A glycine, the one residue with no side chain, sits in a run of alanines and glycines along a helix of our target, a DUF2521 family protein from Bacillaceae. Larger aromatic and polar residues flank this flat stretch. The binder facing it is a 125-residue nanobody, with three binding loops called CDR1, CDR2 and CDR3.

The target sequence, possibly one domain of the protein: MGIVISLEPHRIQKEWKEEKRLLQDLDVREVKATAEKVFTPVFHRFEFPYSFLEEACMDLALEAFLSGGKFSRYVENRALPFTFQLQAGAAAGGIAEELYEFMQCWVEDDPGCYYKEMKEAVDSFIMYWWKRGLETGVRKQSTDFRKR

The starting nanobody: QVQLVESGGGSVQAGGSLRLSCAASGQTSSILILGWFRQAPGKEREGVAALNPYFDDTYYADSVKGRFTVSLDNAKNTVYLQMNSLKPEDTALYYCAALGPRTVVSNLDEDLDYWGQGTQVTVSA

Computed backbone of the complex, before any changes:
């Protein structure tokens, strides 16, 4: 995690308002339950505090949800350019790689075997929340009578 | 650094087939998304087919659906484009392109991170 200093105050304010609006539809309890469901099988064989994993999972799920929601701006014309799929994949994939790299710090032994299952779980978890964000963003564009 | 090298282009009669290859080398672990693009003389570059493991396994332009198939050989870090039932309008310079991971994305119109030199496909009537 890094600190980003923006030189564009108006752009930051606009982005913050959009993020706040998207987050109104995010249930933190659901994110926690989804993380437990996805990652319990992967980490059943490891002995370390789940609370360290939970926070990272929640943070990156939030990031994925916001990322997907912001991509909804490109769906408003109903025409998705070929590059939408590529850029969306790179954005979501980047978040998945970040979570995966964090989780690799907790694996001590055979990286080949565990890395596959871990990566599949990470990808499915991040893609789920990224898509949820996209769907939420699209819905808010189409039916929103109140803007904050 | 990632390098992409295309091969398999050539001349073929309408109705024929060609298989293009895109071999990736260098830091290939930094590639998340791969795709095929083409550009005919005097026309805009257009997307043809892509591997996108995060959303759909494959994606195709409408003009090539049912005729073209993209696939991946992970062991060789090589992406293929099988082109069947070729038509004169498929004549173009075909490019392989790739994107690496990015954590801050706000613009769909950004160019892709890596491009090959292209391989020419010519389909005669």
């Amino acid at each position: 995690m890094g600190i980003v200093i923006s030189l564009e105050p108006h752009r930051i304010q606009k982005e913050w308002k959009e993020e706040k609006r998207l987050l109104q539809d995010l249930d933190v309890r659901e994110v926690k339950a989804t993380a437990e469901k996805v990652f319990t099988p992967v980490f059943h064989r490891f002995e370390f505090p789940y609370s360290f994993l939970e926070e990272a999972c929640m943070d990156l799920a939030l990031e994925a949800f916001l990322s997907g929601g912001k991509f909804s701006r490109y769906v408003e014309n109903r025409a998705l350019p070929f590059t939408f799929q590529l850029q969306a994949g790179a954005a979501a994939g980047g978040i998945a790689e970040e979570l995966y790299e964090f989780m690799q710090c907790w694996v001590e032994d055979d990286p080949g075997c565990y890395y596959k299952e871990m990566k599949e779980a990470v990808d499915s978890f991040i893609m789920y929340w990224w898509k949820r964000g996209l769907e939420t963003g699209v819905r808010k564009q189409s039916t929103d009578f109140r803007k904050r | 650094q990632v390098q992409l090298v295309e091969s398999g282009g050539g001349s073929v009669q309408a109705g024929g087939s060609l298989r293009l290859s895109c071999a990736a080398s260098g830091q290939t672990s930094s590639i998340l998304i791969l795709g095929w693009f083409r550009q005919a003389p005097g026309k805009e570059r257009e997307g043809v087919a892509a591997l996108n493991p995060y959303f759909d396994d494959t994606y195709y332009a409408d003009s090539v659906k049912g005729r073209f198939t993209v696939s991946l050989d992970n062991a060789k870090n090589t992406v293929y484009l099988q082109m069947n039932s070729l038509k004169p309008e498929d004549t173009a310079l075909y490019y392989c392109a790739a994107l690496g991971p990015r954590t801050v994305v706000s613009n769909l119109d950004e160019d892709l991170d890596y491009w090959g030199q292209g391989t020419q496909v010519t389909v005669s009537a």

All structures and binding changes here come from computation, not measurement. Numbering runs sequentially along each chain and follows no antibody scheme. Every replacement is made in the nanobody, and each design is built on and compared with the best so far, called the reference.

We begin with Tyr54Ile in CDR2, where the tyrosine rests on the target's Gly93, Asp123 and Met127. The replacement is predicted to be harmful. Isoleucine keeps only Gly93, and the binder's Ser106 loses its backbone hydrogen bond to target Tyr74. A short side chain with no polar group may be a poor match for this partly charged patch.

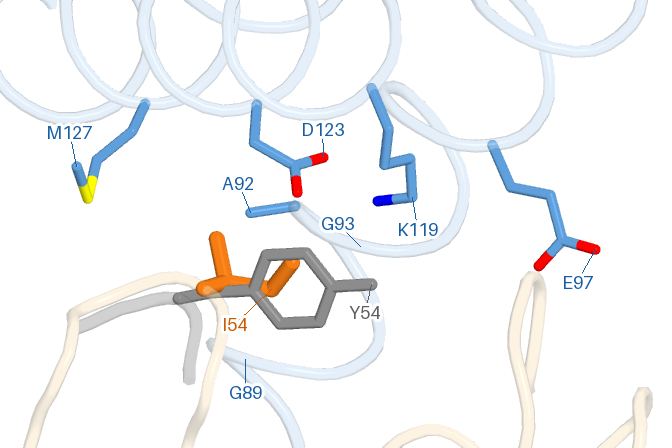
Tyr54Ile near Gly93, Asp123 and Met127, with the old side chain in gray, the new one in orange and target residues in blue. In every panel, a dashed line is a polar contact in that particular model; the text goes by what most predictions agree on, which may be fewer bonds.

Next door, Phe55Val replaces a ring that lies across the target's Ala88, Gly89 and Ala92 and reaches Met127, Trp130 and Lys131. This design scores far below the reference. It yields no reliable pose to inspect, but valine is probably too small to span that surface.

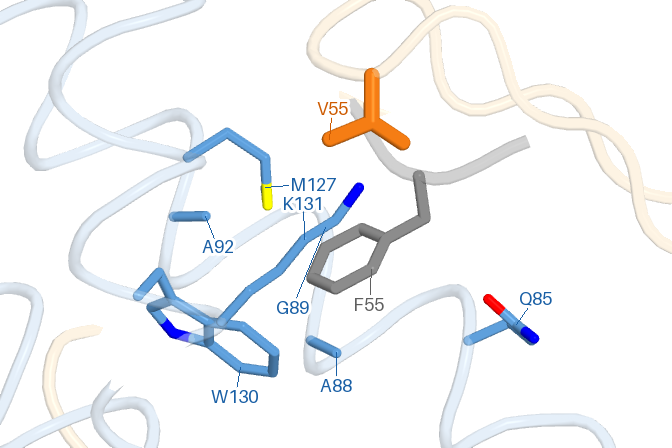
Phe55Val beside the target's Ala92, Met127 and Trp130.

Leu32Phe alters a CDR1 leucine that touches the target's Gly93 and Glu97. It underperforms in silico. The complex is again too uncertain to read, though a rigid ring may be hard to fit so close to the helix.

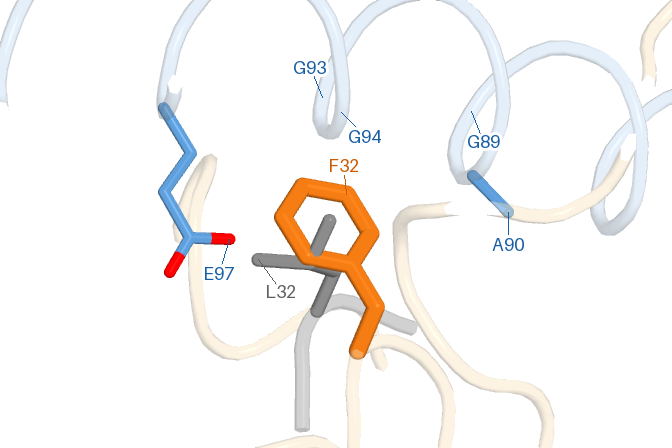
Leu32Phe with target residues Gly93 and Glu97.

In CDR3, Leu108Arg changes a residue nestled among the target's Phe71, Tyr74, Pro81, Phe84 and Gln87. Binding is predicted to weaken. Arginine only grazes target Thr83 and Gln87, while the binder's Arg102 and Ser106 lose their hydrogen bonds to Gln87 and Tyr74. A charge seems ill suited to this largely aromatic hollow.

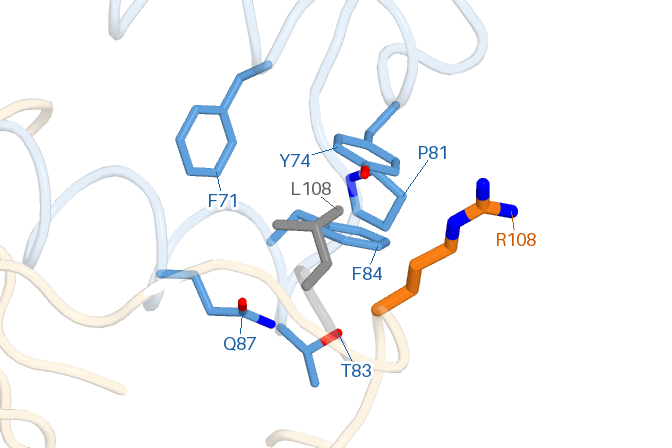
Leu108Arg among the target's Phe71, Tyr74, Phe84 and Gln87.

Pro53Lys replaces a CDR2 proline that has no lasting contact with the target. The design scores far above the reference and takes its place. Lysine makes no lasting contact either, but its neighbor Tyr54 moves from the target's Gly93 and Met127 to Ala96 and Glu97, adding a backbone hydrogen bond to Lys119. Proline restricts the backbone, so removing it plausibly lets the loop settle differently, although the new charge could also contribute.

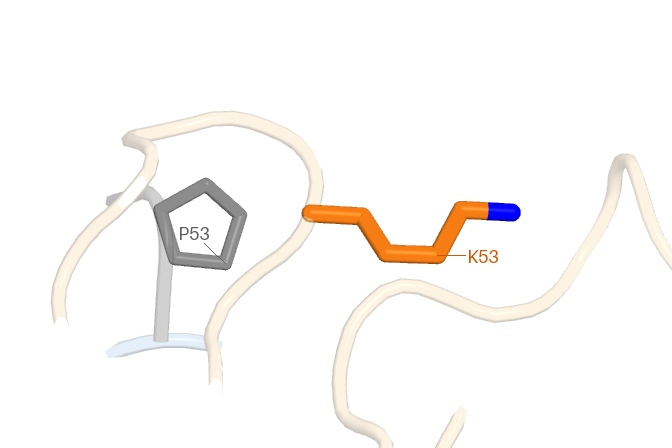
Pro53Lys, with the old binder laid onto the new pose and no target residue near enough to draw.

With Lys53 carried forward, Arg102Tyr + Val105Tyr + Leu108Trp puts three aromatics into CDR3. In the reference, Arg102 touches the target's Ala90 and Ala91, Val105 its Phe71 and Tyr74, and Leu108 just Tyr74. The set is predicted to be harmless but no improvement, and is dropped. Tyr102 hydrogen-bonds to target Gln87 and Trp108 meets Phe71 and Tyr74, while Tyr105 finds no steady partner. Gains and losses may cancel.

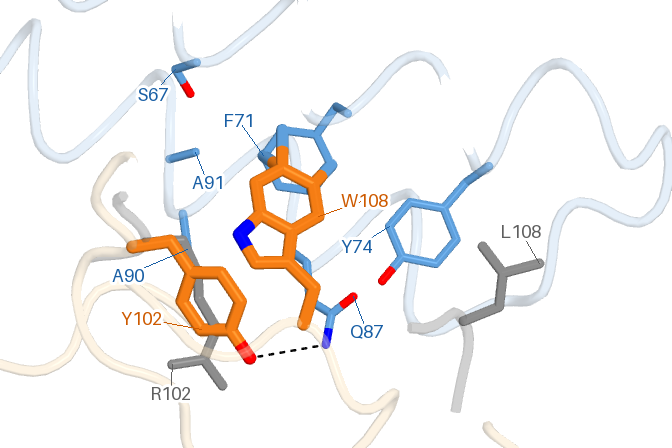
Leu108Trp and Arg102Tyr near the target's Phe71, Tyr74 and Gln87, with the old binder laid onto the new pose.

Phe55Gly removes the ring that now covers the target's Ala92, Gly93, Ala96, Asp123 and Met127. This is predicted to be very harmful. Glycine has no steady hold on the target, and the binder's Tyr54 lets go of Ala96, Glu97 and Lys119. The ring appears to anchor its neighbor too, though glycine's flexibility may add to the loss.

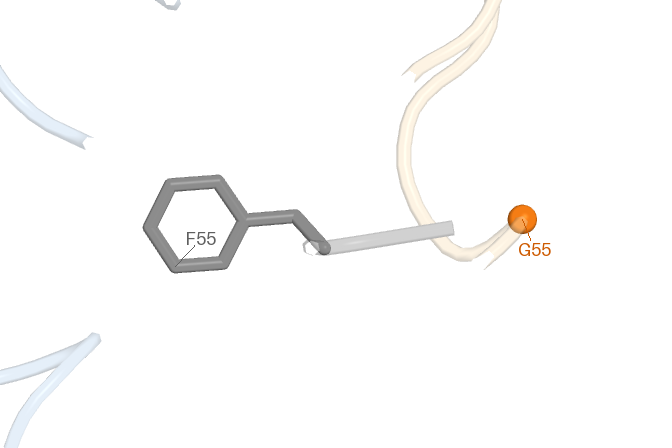
Phe55Gly, with the old binder laid onto the new pose and no target residue within drawing range.

Tyr59Val + Val105Ile + Leu108Phe changes a CDR2 tyrosine lying on the target's Phe82, Gln85 and Leu86, plus two CDR3 residues at its Phe71 and Tyr74 patch. The design scores level with the reference, which stays. Val59 keeps the tyrosine's partners, Ile105 holds only Phe71, and Phe108 reaches Phe71, Tyr74 and Phe84. These spots seem to accept several hydrophobic shapes, at least in combination.

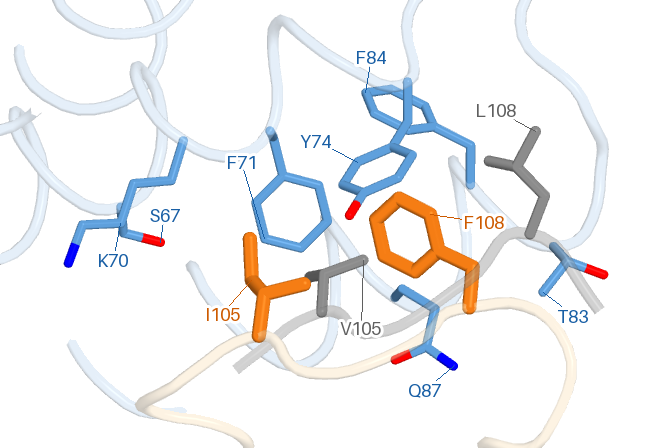
Leu108Phe and Val105Ile by the target's Phe71, Tyr74 and Phe84.

Phe55Leu puts a branched hydrophobic side chain in place of the ring over the target's Ala92, Gly93, Ala96, Asp123 and Met127. It is predicted to weaken binding. Leucine retains only Gly93 and Asp123. Together with the larger losses for valine and glycine, this suggests that the position needs a broad, flat side chain.

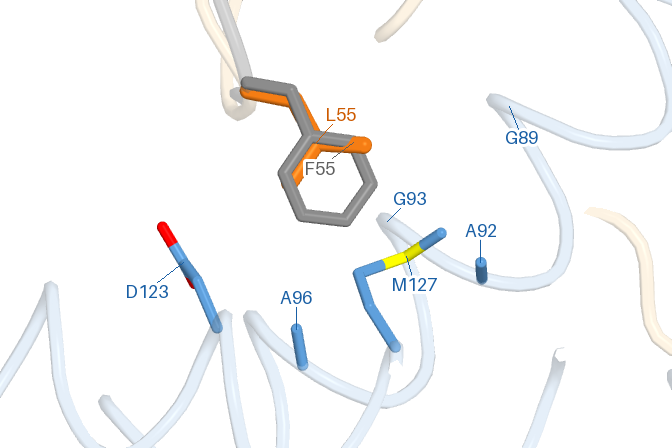
Phe55Leu against target residues Gly93, Asp123 and Met127.

Asp109Asn removes the charge from a CDR3 residue with no regular partner on the target. Predicted binding is essentially unchanged, so the reference keeps its aspartate. Asn109 makes a backbone hydrogen bond to target Gln87, a reminder that a new bond need not bring a net gain.

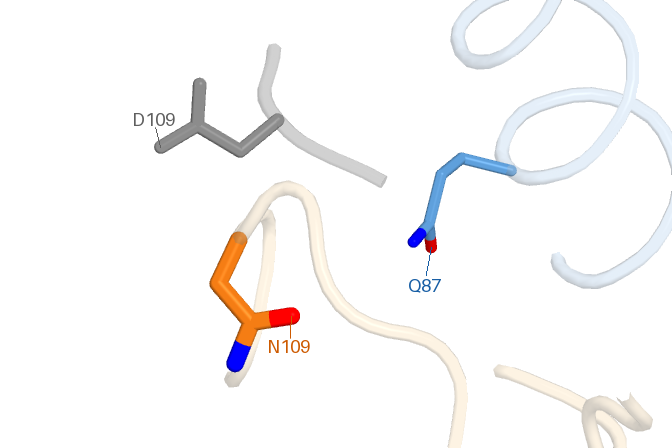
Asp109Asn near the target's Gln87, with the old binder laid onto the new pose.

Tyr54Thr + Val105Pro + Asp109Pro spans two loops. Tyr54 lies against the target's Ala96, Glu97, Lys119 and Asp123, hydrogen-bonding to all but Glu97; Val105 touches Phe71 and Tyr74, and Asp109 has no steady contact. The combination outperforms in silico and becomes the reference. Thr54 hydrogen-bonds to target Glu97 and keeps the backbone bond to Lys119, while Pro105 retains valine's partners. The backbones of the binder's Pro109 and Ser106 bond to target Thr83 and Gln87, respectively. The prolines may stiffen CDR3 in a useful shape, but this design cannot divide the credit.

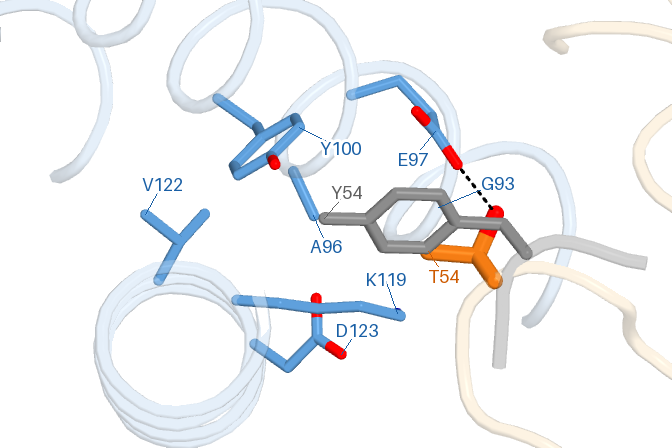
Tyr54Thr among the target's Gly93, Glu97, Lys119 and Asp123.

On that new background, Val104Gly strips a CDR3 side chain that makes no sustained contact. The replacement is predicted to be neutral and is not kept. Glycine merely brushes the target's Phe71 and Gln87, and the valine probably contributes little.

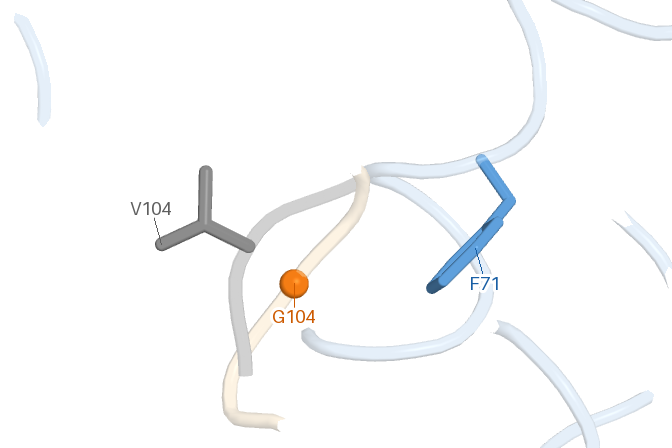
Val104Gly near target Phe71.

Asn107Asp adds a negative charge to a CDR3 residue leaning on the target's Tyr74. It scores about the same as the reference, which stands. Aspartate leans on the same ring, suggesting that the shared shape matters more here than charge.

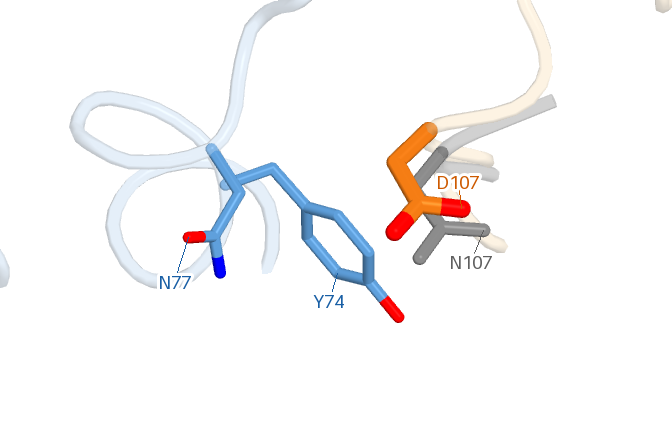
Asn107Asp beside the target's Tyr74 and Asn77.

Asp57Lys + Gly100Leu + Asn107Asp combines that replacement at target Tyr74 with two others: Asp57 has no steady contact, and Gly100 only skims the target's Ala90. Computed binding hardly moves, and the set is left behind. Asp107 now forms a salt bridge with target Arg73 and a hydrogen bond to Tyr74, while Lys57 and Leu100 add nothing new. The binder's Phe37 and Ala50 lose target Phe82, which may offset those gains.

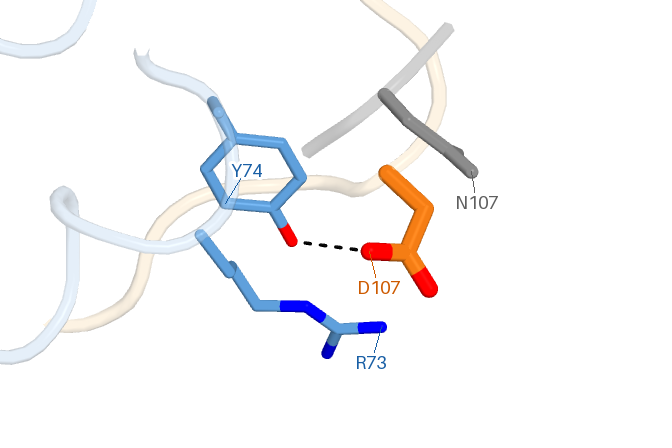
Asn107Asp with target residues Arg73 and Tyr74.

Thr54Arg swaps out the threonine that touches the target's Gly93 and bonds to Glu97 and Lys119. The design ties with the reference in silico, so threonine remains. Arginine keeps the backbone bond and forms a salt bridge with target Asp123, but its positive charge comes close to that of Lys119. Attraction and repulsion may balance.

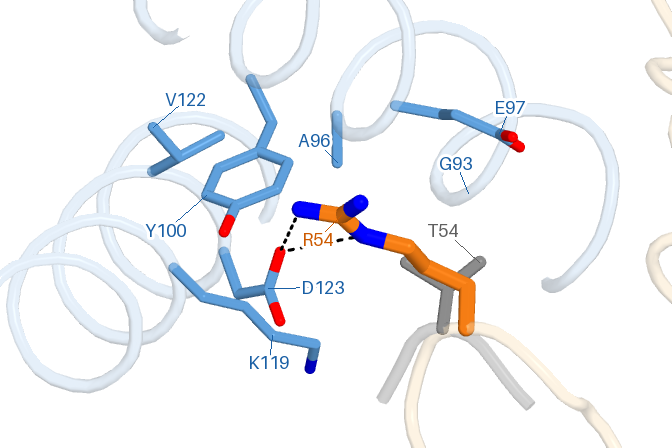
Thr54Arg among the target's Glu97, Lys119 and Asp123.

Thr54Tyr restores the original residue at this spot by the target's Gly93, Glu97 and Lys119. It is predicted to be harmless, with no gain, and the reference holds. Tyrosine hydrogen-bonds to target Asp123 and keeps the backbone bond to Lys119. Since this undoes one of the three replacements adopted together, their advantage probably comes from one or both prolines.

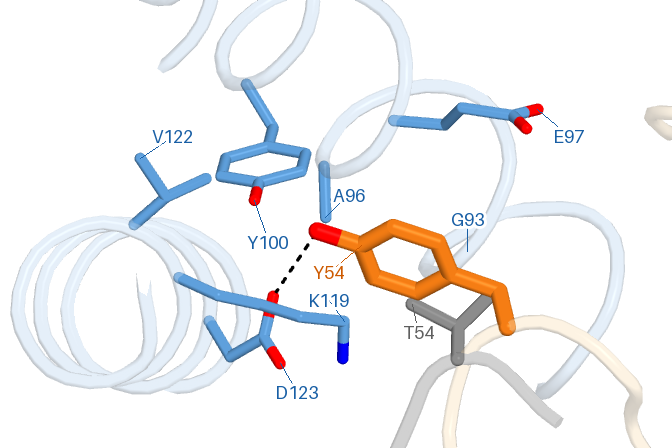
Thr54Tyr with the target's Ala96, Glu97, Lys119 and Asp123.

Leu32Thr shortens the CDR1 residue resting on the target's Ala90, Gly93 and Glu97. It scores on a par with the reference and is not adopted. Threonine touches only Ala90. Given the earlier phenylalanine result, this position seems to tolerate shrinking better than enlargement.

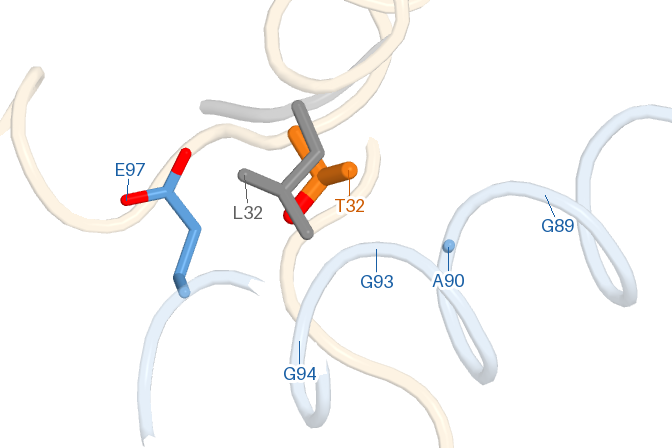
Leu32Thr beside target residues Ala90, Gly93 and Glu97.

In Ala50Tyr + Pro101Leu + Asp111Glu, the old alanine sits against the target's Phe82 and Leu86, the proline touches Gly94, and the aspartate's backbone bonds to Gln87. The trio is predicted to weaken binding greatly. Tyr50 adds hydrogen bonds to the target backbone at Gln85 and Leu86, and Leu101 stays on Gly94, but Glu111 scarcely reaches Gln87. The binder's Tyr59 also loses Leu86, and Leu99 loses Gln87. Crowding by the tyrosine or a looser CDR3 could be responsible; no single replacement can be blamed.

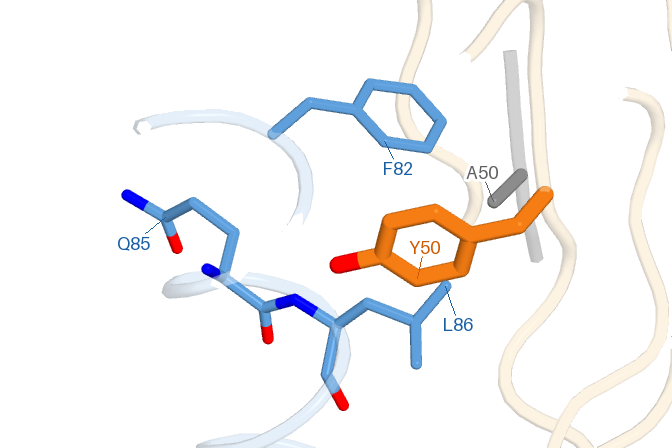
Ala50Tyr against the target's Phe82, Gln85 and Leu86.

The best design overall is Pro53Lys + Tyr54Thr + Val105Pro + Asp109Pro. It scores far above the starting nanobody, and its interface is predicted with confidence.

Its sequence: QVQLVESGGGSVQAGGSLRLSCAASGQTSSILILGWFRQAPGKEREGVAALNKTFDDTYYADSVKGRFTVSLDNAKNTVYLQMNSLKPEDTALYYCAALGPRTVPSNLPEDLDYWGQGTQVTVSA

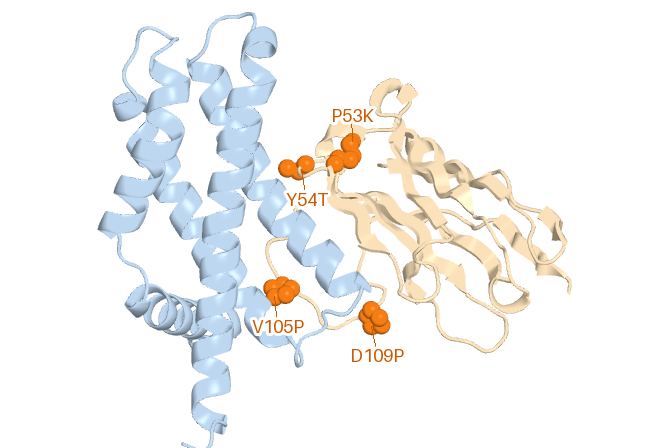
The final complex, with the target in pale blue, the binder in pale orange and side chains that differ from the start as orange spheres.

For this target, the predictions favor hydrophobic cover along the helix. The binder's Ile33, Phe37, Ala50, Tyr59 and Leu99 gather around target Leu86, most of them also touching Phe82 or Ala90. The clearest preference is for binder Phe55, whose ring spans the target's small Ala92, Gly93 and Ala96 and reaches Met127; every smaller substitute tried scores lower. Beside it, binder position 53 does much better with lysine than proline, and position 54 accepts threonine, tyrosine or arginine, all able to hydrogen-bond with the target's charged patch. In CDR3, the predictions favor the proline pair at 105 and 109, with nonpolar contact to target Phe71 and Tyr74 and backbone hydrogen bonds to Thr83 and Gln87.

They argue against phenylalanine at binder position 32 and, in the starting context, isoleucine at 54 and arginine at 108, as well as against enlarging positions 50, 101 and 111 together. Extra salt bridges bring no predicted gain here, whereas both improvements involve removing or adding prolines, which points to loop shape as the more promising thing to adjust.